The target is a class II aldolase.

Target sequence: MLETICETLVDAYKRNWITSRDGNVSIRHHDRDHFYITPSGVRKQTLQPDQFKKIKLLESSWEELEYTDISRSLKPSGEIPLHYGLQKKMGQHSNEVRVVVHLHPTYCIAAMHAGIDLSTISESFPELNRYTRVAPNVLDVEPISQQLADQCHANLQLDDKGFIGYDIVGIKGHGVVAIDVTPWRAYEHIERLEHICKIVLASGKNSK

Starting binder sequence: SRKEYLYELYYRMVKMARKFSGGSSRKFKENVEYYYEKGRRYLLDKEEFDKYFEEFVKENPSLFDN

In silico complex, binder last:
């Protein structure tokens, strides 16, 4: 699973959806009291599985756990409050894996900058709704904050039982967050939305 | 309990399916299928998920009426 996350980050880098040290991904198994997250300050296009940070879920906080000798000298992603908030609330009777992918895809960000709420795109592209349900944009939130995590949590309709009503949410001025049960499924929500945002912007239907 | 957990999950699935249907029974059925498959994907015990969903529908038929 961590190797697969690394593969998605190579692809995201090649598409310019991140710069080398951007982007962050976490993964949790339901029956674990911990999750794995990408480190900060590391080139994501060459990231290795043994560089991931292991994070213990506490009731109201988190703490770093030992994983490998290599990861010991690294710091977790600065977006860890976002990932903690989204990984903490899993279904207590569930045995699934949860992957959270946060990237900076160009056309999604451009569409939001132009005033488009990404949740409305499916009205013109109903085929998107077969595969990807887009939450309303998160607006006016400080990056790398508990407020950002709380707003993403609320907009995705993640409840205290681990239900998730949407697959992806845009953060205006920042990026997108996608959630699914494998790295590629979560990544592909971003890929689908990015492709449609490109079509929308290329069609000249920008808001004025 | 696990049944209570699954019943709350099914209720949330139906609410979201209604939200996306715009009053269309065809869209509602498609949306129930989408959220059913999503919920099933997140749970490893598919047989249990399917069994309790059948019970839920029988006990709450009005949630699935137009």
């Amino acid at each position: 699973m961590l190797e697969t996350i690394c593969e998605t980050l190579v692809d995201a880098y090649k598409r310019n959806w991140i710069t080398s040290r951007d982007g962050n991904v976490s993964i949790r198994h339901h029956d674990r009291d911990h999750f794995y997250i990408t480190p900060s300050g590391v080139r994501k296009q060459t990231l290795q599985p043994d560089q991931f940070k292991k994070i213990k879920l506490l009731e109201s906080s988190w703490e770093e756990l030992e994983y490998t000798d290599i990861s010991r000298s690294l710091k977790p992603s600065g977006e860890i409050p976002l990932h903690y908030g989204l990984q903490k609330k899993m279904g207590q009777h569930s045995n699934e894996v949860r992957v959270v992918v946060h990237l900076h895809p160009t056309y999604c960000i451009a569409a939001m900058h132009a005033g488009i709420d990404l949740s409305t795109i499916s009205e013109s592209f109903p085929e998107l709704n077969r595969y990807t349900r887009v939450a309303p944009n998160v607006l006016d939130v400080e990056p790398i904050s508990q407020q950002l995590a709380d707003q993403c949590h609320a907009n995705l309709q993640l409840d205290d039982k681990g239900f998730i009503g949407y697959d992806i949410v845009g953060i205006k001025g920042h990026g997108v967050v996608a959630i699914d049960v494998t790295p590629w499924r979560a990544y592909e929500h971003i890929e689908r939305l990015e492709h449609i945002c490109k079509i929308v912007l290329a069609s000249g239907k920008n808001s004025k | 309990s696990r049944k209570e957990y699954l019943y709350e999950l099914y209720y949330r699935m139906v609410k979201m399916a209604r939200k996306f249907s715009g009053g269309s029974s065809r869209k509602f059925k498609e949306n129930v299928e989408y959220y059913y498959e999503k919920g099933r994907r997140y749970l490893l015990d598919k047989e249990e998920f399917d069994k309790y969903f059948e019970e839920f529908v029988k006990e709450n038929p009005s949630l699935f009426d137009n």

All structures and binding outcomes described here were predicted computationally, and none was measured.

The starting binder was the first template, the design against which variants were compared. R12V replaced a helix 1 arginine that formed a salt bridge with target D159 and lay against F163. Predicted affinity decreased. Valine still touched F163 but lost D159, and new contacts elsewhere did not compensate, suggesting that this position needed a polar partner for the aspartate.

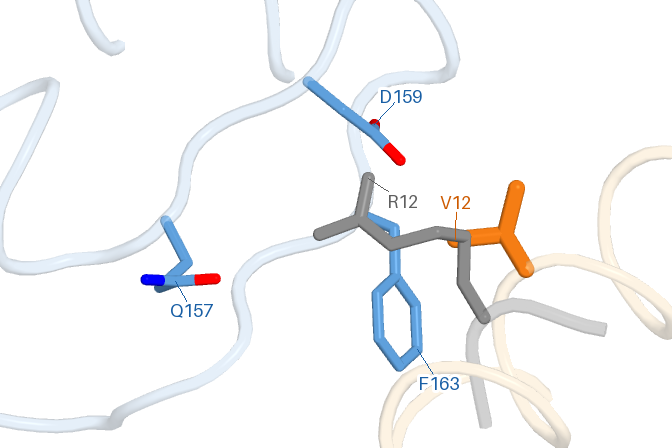
R12V is shown with the old side chain in gray, the new one in orange, and target Q157, D159 and F163 in blue. Throughout, dashed lines are the polar contacts of just the one model drawn; the text counts only contacts that most of the models share.

Y42M changed a helix 2 tyrosine that touched target E96, I164, D180 and V181 and shared a backbone hydrogen bond with E96. Predicted affinity was essentially unchanged, and the template stayed. Methionine kept only V181, but gains elsewhere, including binder K38 against target I164, may have offset the losses.

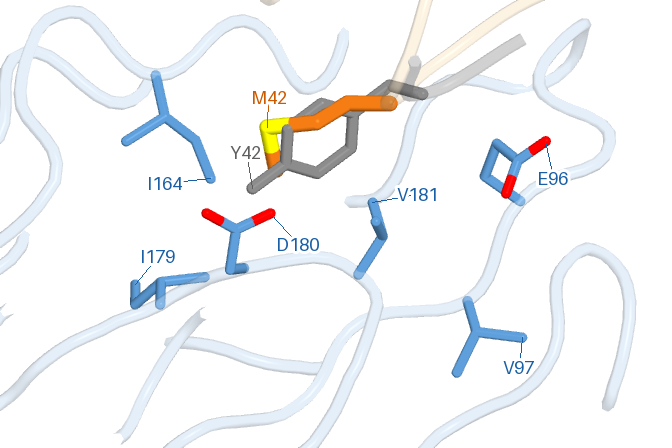
Y42M is shown with target E96, V97, I164 and I179 to V181.

R12K/L43F/L44G combined a change to the arginine bridging target D159 with changes to loop leucines that touched target S94 and N95, respectively. This variant was more likely to bind, by the model, and became the template. K12 preserved the D159 and F163 contacts, F43 formed a backbone hydrogen bond with N95, and G44 only grazed the surface. Binder E8 also gained a salt bridge with target K161. No single substitution could be credited.

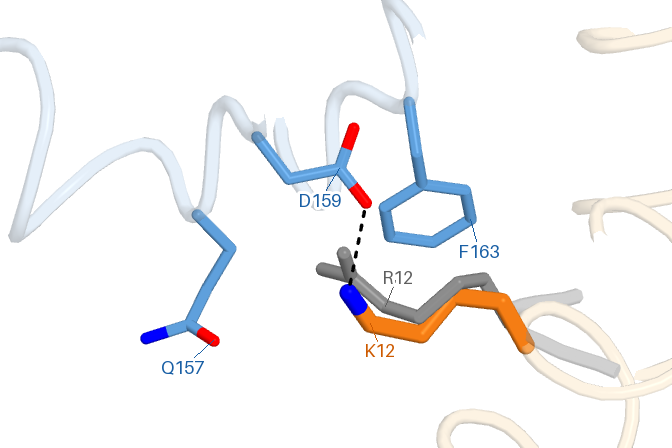
R12K is shown with target Q157, D159 and F163.

K38L replaced a helix 2 lysine that lay against target I164, hydrogen-bonded to the Y166 backbone and formed a salt bridge with D167. It was predicted to weaken binding greatly, and the binder could no longer be placed reliably. Leucine lacks the charged amine, which probably anchored this helix.

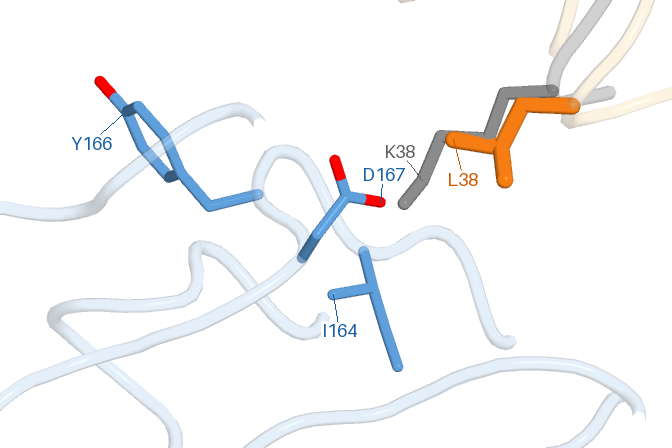
K38L is shown with target I164, Y166 and D167.

Y11K/K12R/F43K altered a tyrosine with no consistent target contact, the lysine paired with target D159, and the phenylalanine whose backbone bonded to target N95. The combination was expected to reduce affinity. R12 retained the contacts of K12, and K43 added hydrogen bonds to the target backbone at H93 and G162, but the bridge from binder E8 to target K161 disappeared. That loss may have contributed, although the responsible substitution was unclear.

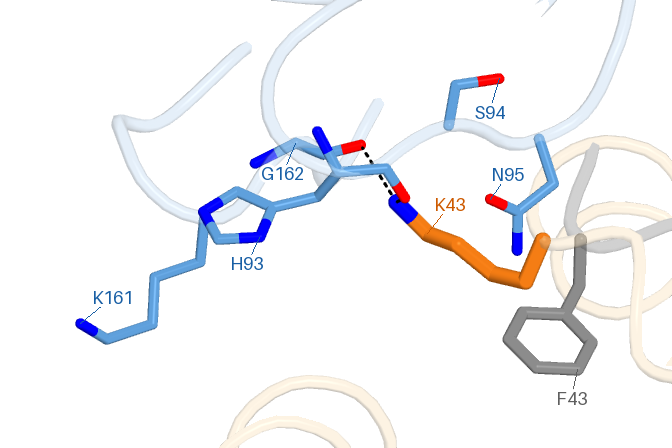
F43K is shown with target H93 to N95, K161 and G162.

K38Q put a neutral amide in place of the lysine that engaged target I164, Y166 and D167. By the model, the variant was less likely to bind. Glutamine hydrogen-bonded to the I164 backbone but lost Y166 and D167. Polarity apparently preserved a binding pose, which leucine had not, without making up for the positive charge.

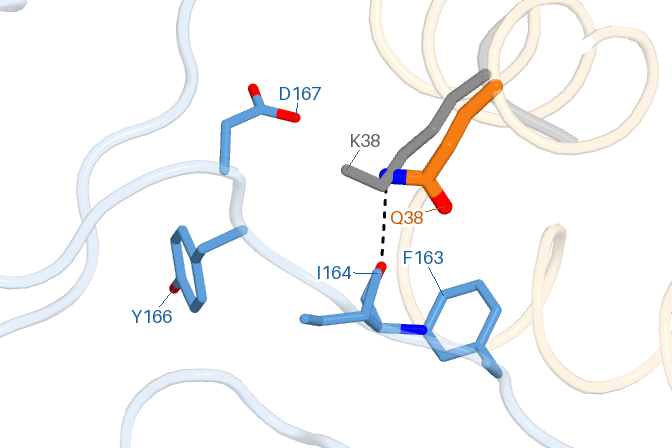
K38Q is shown with target F163, I164, Y166 and D167.

R41Q removed a helix 2 arginine that formed a salt bridge with target D180 and touched V181 and the like-charged R185. Predicted affinity fell sharply. Glutamine hydrogen-bonded to R185 and binder K38 picked up D180, but binder Y42 lost its packing against target I164 and D180. The arginine's salt bridge and support for neighboring contacts probably outweighed any repulsion from R185.

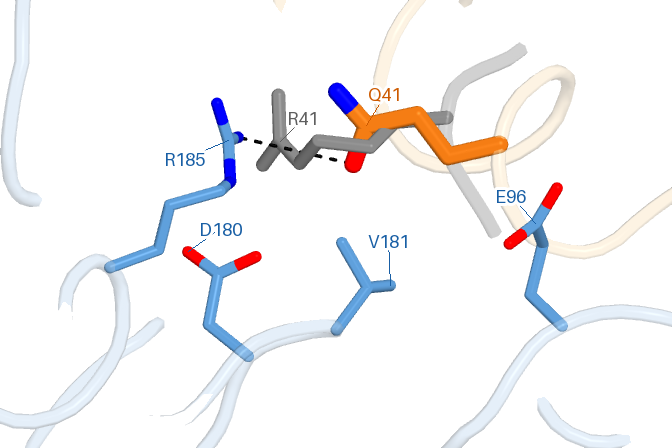
R41Q is shown with target E96, D180, V181 and R185.

R41G/Y42M replaced the same arginine along with the tyrosine, which in this template touched target R98, I164, D180 and V181 and hydrogen-bonded to S94 and I179. The pair was predicted to weaken binding. The binder shifted, with the G41 and M42 backbones bonding to target S94 and Q92, and the bridge to D180 was gone. Since Y42M alone had been neutral on the earlier template, losing the arginine was the likelier cause. The new pose may explain why the penalty was smaller than for R41Q.

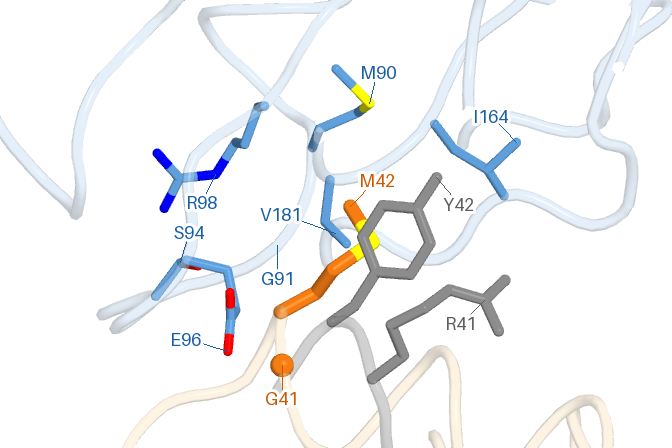
R41G/Y42M is shown with target M90, G91, S94, E96, R98, I164 and V181.

E8D/M16Y changed two helix 1 residues, the glutamate paired with target K161 and a methionine resting on target Q157 and F163. Expected affinity stayed about level, so neither was carried forward. D8 kept the salt bridge, while Y16 added a hydrogen bond to Q157 and contact with G165. The surface seemed to accommodate the larger ring, with no net benefit for the pair.

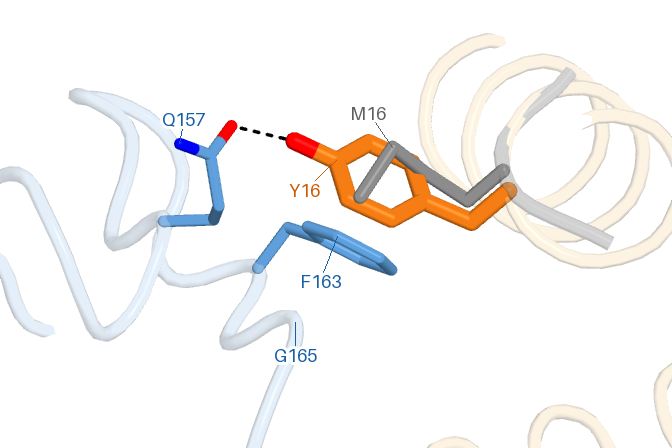
M16Y is shown with target Q157, F163 and G165.

K12R/K38A/Y42W altered the lysines paired with target D159 and D167 and the tyrosine lying against target I164 and V181. This variant was far less likely to bind, by the model, and no dependable complex emerged. Removing K38 could have sufficed, given the leucine result, but the bulky tryptophan was never tested alone.

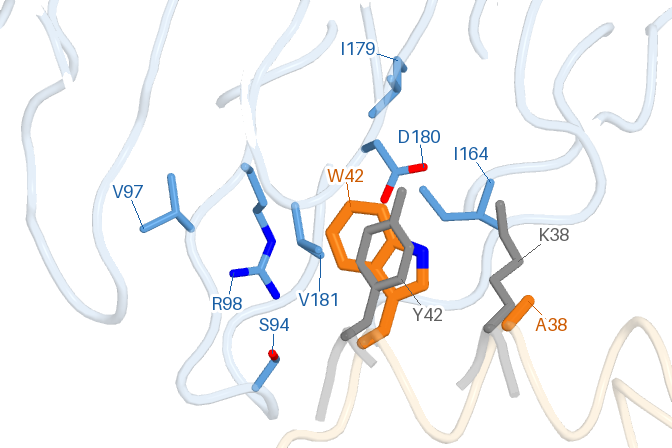
K38A/Y42W is shown with target S94, V97, R98, I164 and I179 to V181.

K38E reversed the charge of the lysine that met target D167 and the Y166 backbone. A large drop in affinity was predicted, again without a credible pose. Glutamate would be expected to repel D167 and could not donate the backbone hydrogen bond, consistent with a need for positive charge here.

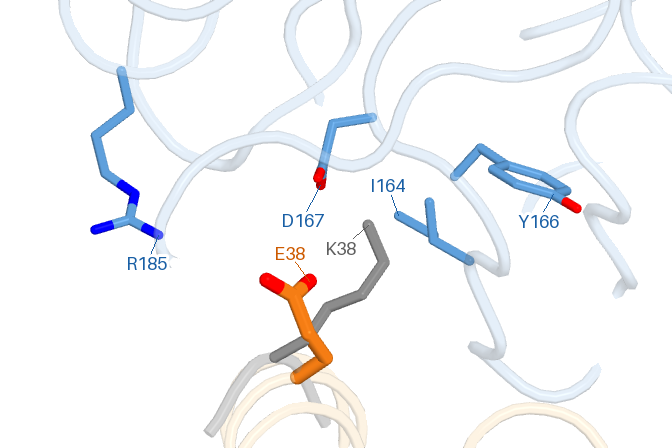
K38E is shown with target I164, Y166, D167 and R185.

M16R/N31D/G44L changed the methionine on target Q157 and F163, a helix 2 asparagine hydrogen-bonded to target R133, and the loop glycine near target N95. Predicted affinity decreased. D31 formed a salt bridge with R133 and L44 contacted N95, while R16 bonded to Q157 and touched G165 but left F163. Giving up that nonpolar contact may have cost more than the additions returned, though the effects could not be separated.

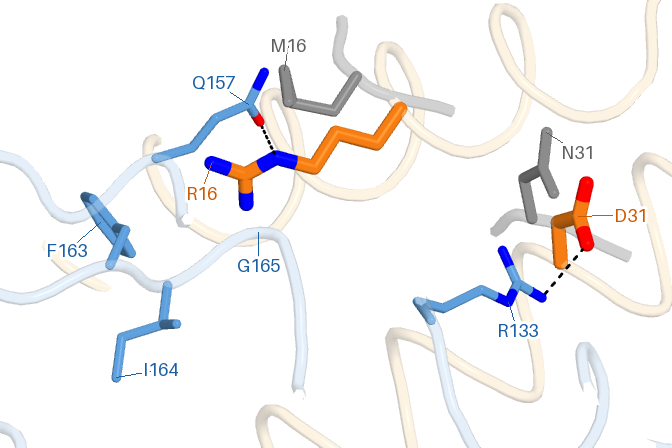
M16R and N31D are shown with target R133, Q157 and F163 to G165.

L9K replaced a helix 1 leucine that sat against target F163. The substitution was expected to reduce affinity. Lysine formed a salt bridge with target E96 instead, and binder K38 lost its hydrogen bond to the target's Y166 backbone. Nonpolar cover for the F163 ring was probably worth more than the new ion pair.

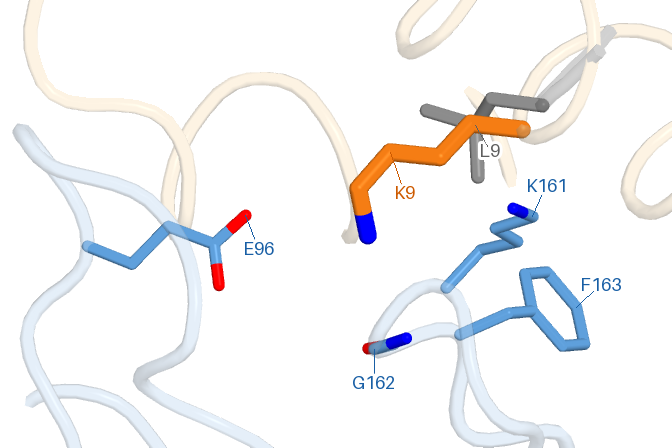
L9K is shown with target E96 and K161 to F163.

F20Q exchanged a helix 1 phenylalanine that leaned on target Y166. It was predicted to strengthen binding, and the variant became the template. Glutamine hydrogen-bonded to both R133 and Y166 on the target. An amide can donate and accept hydrogen bonds, which probably suited this polar patch better than a phenyl ring.

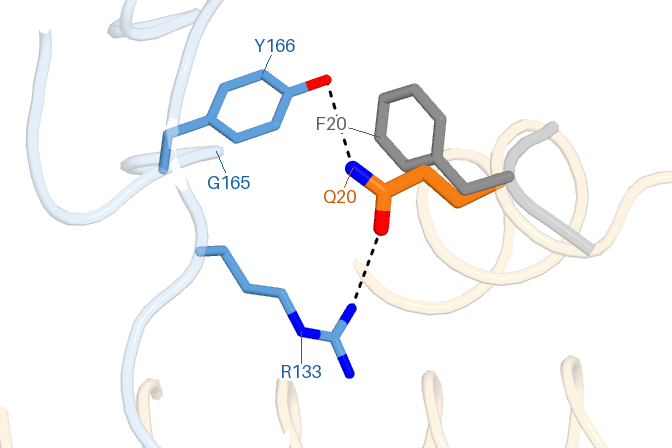
F20Q is shown with target R133, G165 and Y166.

Y42L replaced the tyrosine, which now touched target E96, I164, D180 and V181 and hydrogen-bonded to the backbone at E96, I179 and D180. The model rated this variant less likely to bind. Leucine touched R98 and V181 and made a backbone bond to S94, but lost I164, I179 and D180. Reach may have mattered, since the longer, flexible methionine had been tolerated, although that was on a different template and the contacts did not fully explain the difference.

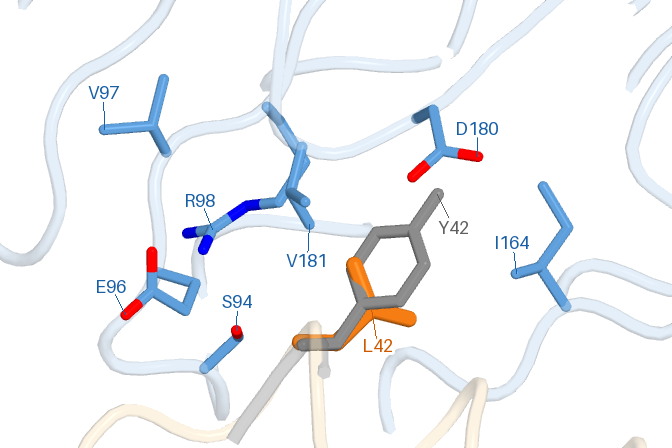
Y42L is shown with target S94, E96 to R98, I164, D180 and V181.

S1G trimmed the binder's N-terminal serine, which only brushed target H93. Predicted affinity hardly moved, and the template was retained. Glycine made the same marginal contact, suggesting that this side chain contributed little.

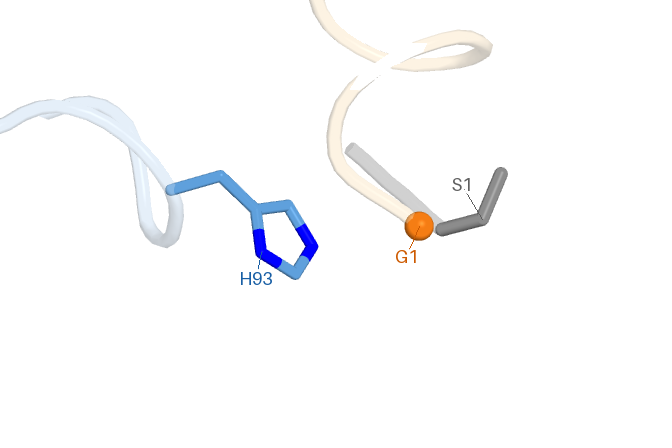
S1G is shown with target H93.

L9I/K12S changed the leucine on target F163 and the lysine that bridged to target D159 and also touched F163. The pair was expected to enhance affinity and was carried forward. I9 contacted both K161 and F163, while S12 hydrogen-bonded to D159 and stayed against F163. Binder M16 and Y34 gained contacts with target G165 and R130, respectively. A salt bridge at position 12 thus appeared dispensable when a polar contact remained, as it had not with valine, but neither substitution was tested alone.

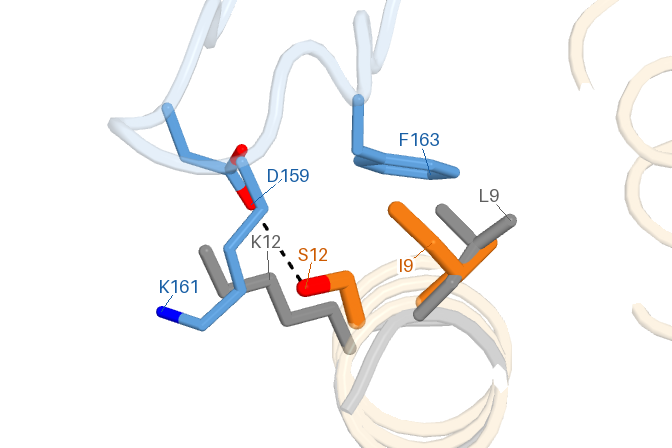
L9I/K12S is shown with target D159, K161 and F163.

That variant was the best overall. It differed from the start by L9I/R12S/F20Q/L43F/L44G and was far more likely to bind, by the model, with a confidently predicted interface.

Final binder sequence: SRKEYLYEIYYSMVKMARKQSGGSSRKFKENVEYYYEKGRRYFGDKEEFDKYFEEFVKENPSLFDN

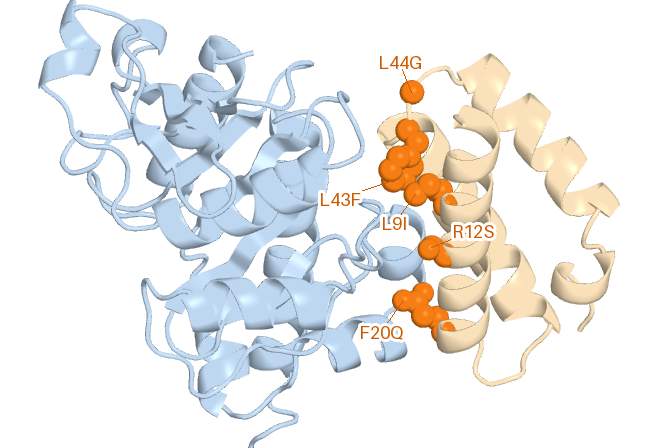
The final complex is shown with the target in pale blue, the binder in pale orange, and side chains that differ from the start as orange spheres.

Overall, the predictions favored a binder that engaged the target's Q157 to D167 loop with both helices and reached D180. The strongest preferences were on binder helix 2: lysine at 38 for target D167 and the nearby backbone, and arginine at 41 for target D180, despite the adjacent R185. Tyrosine at 42 covered target I164 and V181, with methionine a possible alternative. Binder N31, Y34 and Y35 contacted target R133, D167 and G165, respectively, though their individual importance was not established.

On helix 1, the predictions favored nonpolar side chains around target F163, which binder I9, M13 and M16 supplied along with F43 from the loop. Position 12 did best with a hydrogen-bond donor for target D159, and position 20 with glutamine for target R133 and Y166. The changes to avoid, by the model, were removing the positive charge at 38 or 41, placing valine at 12 or leucine at 42, and trading contact with target F163 for a new charged interaction.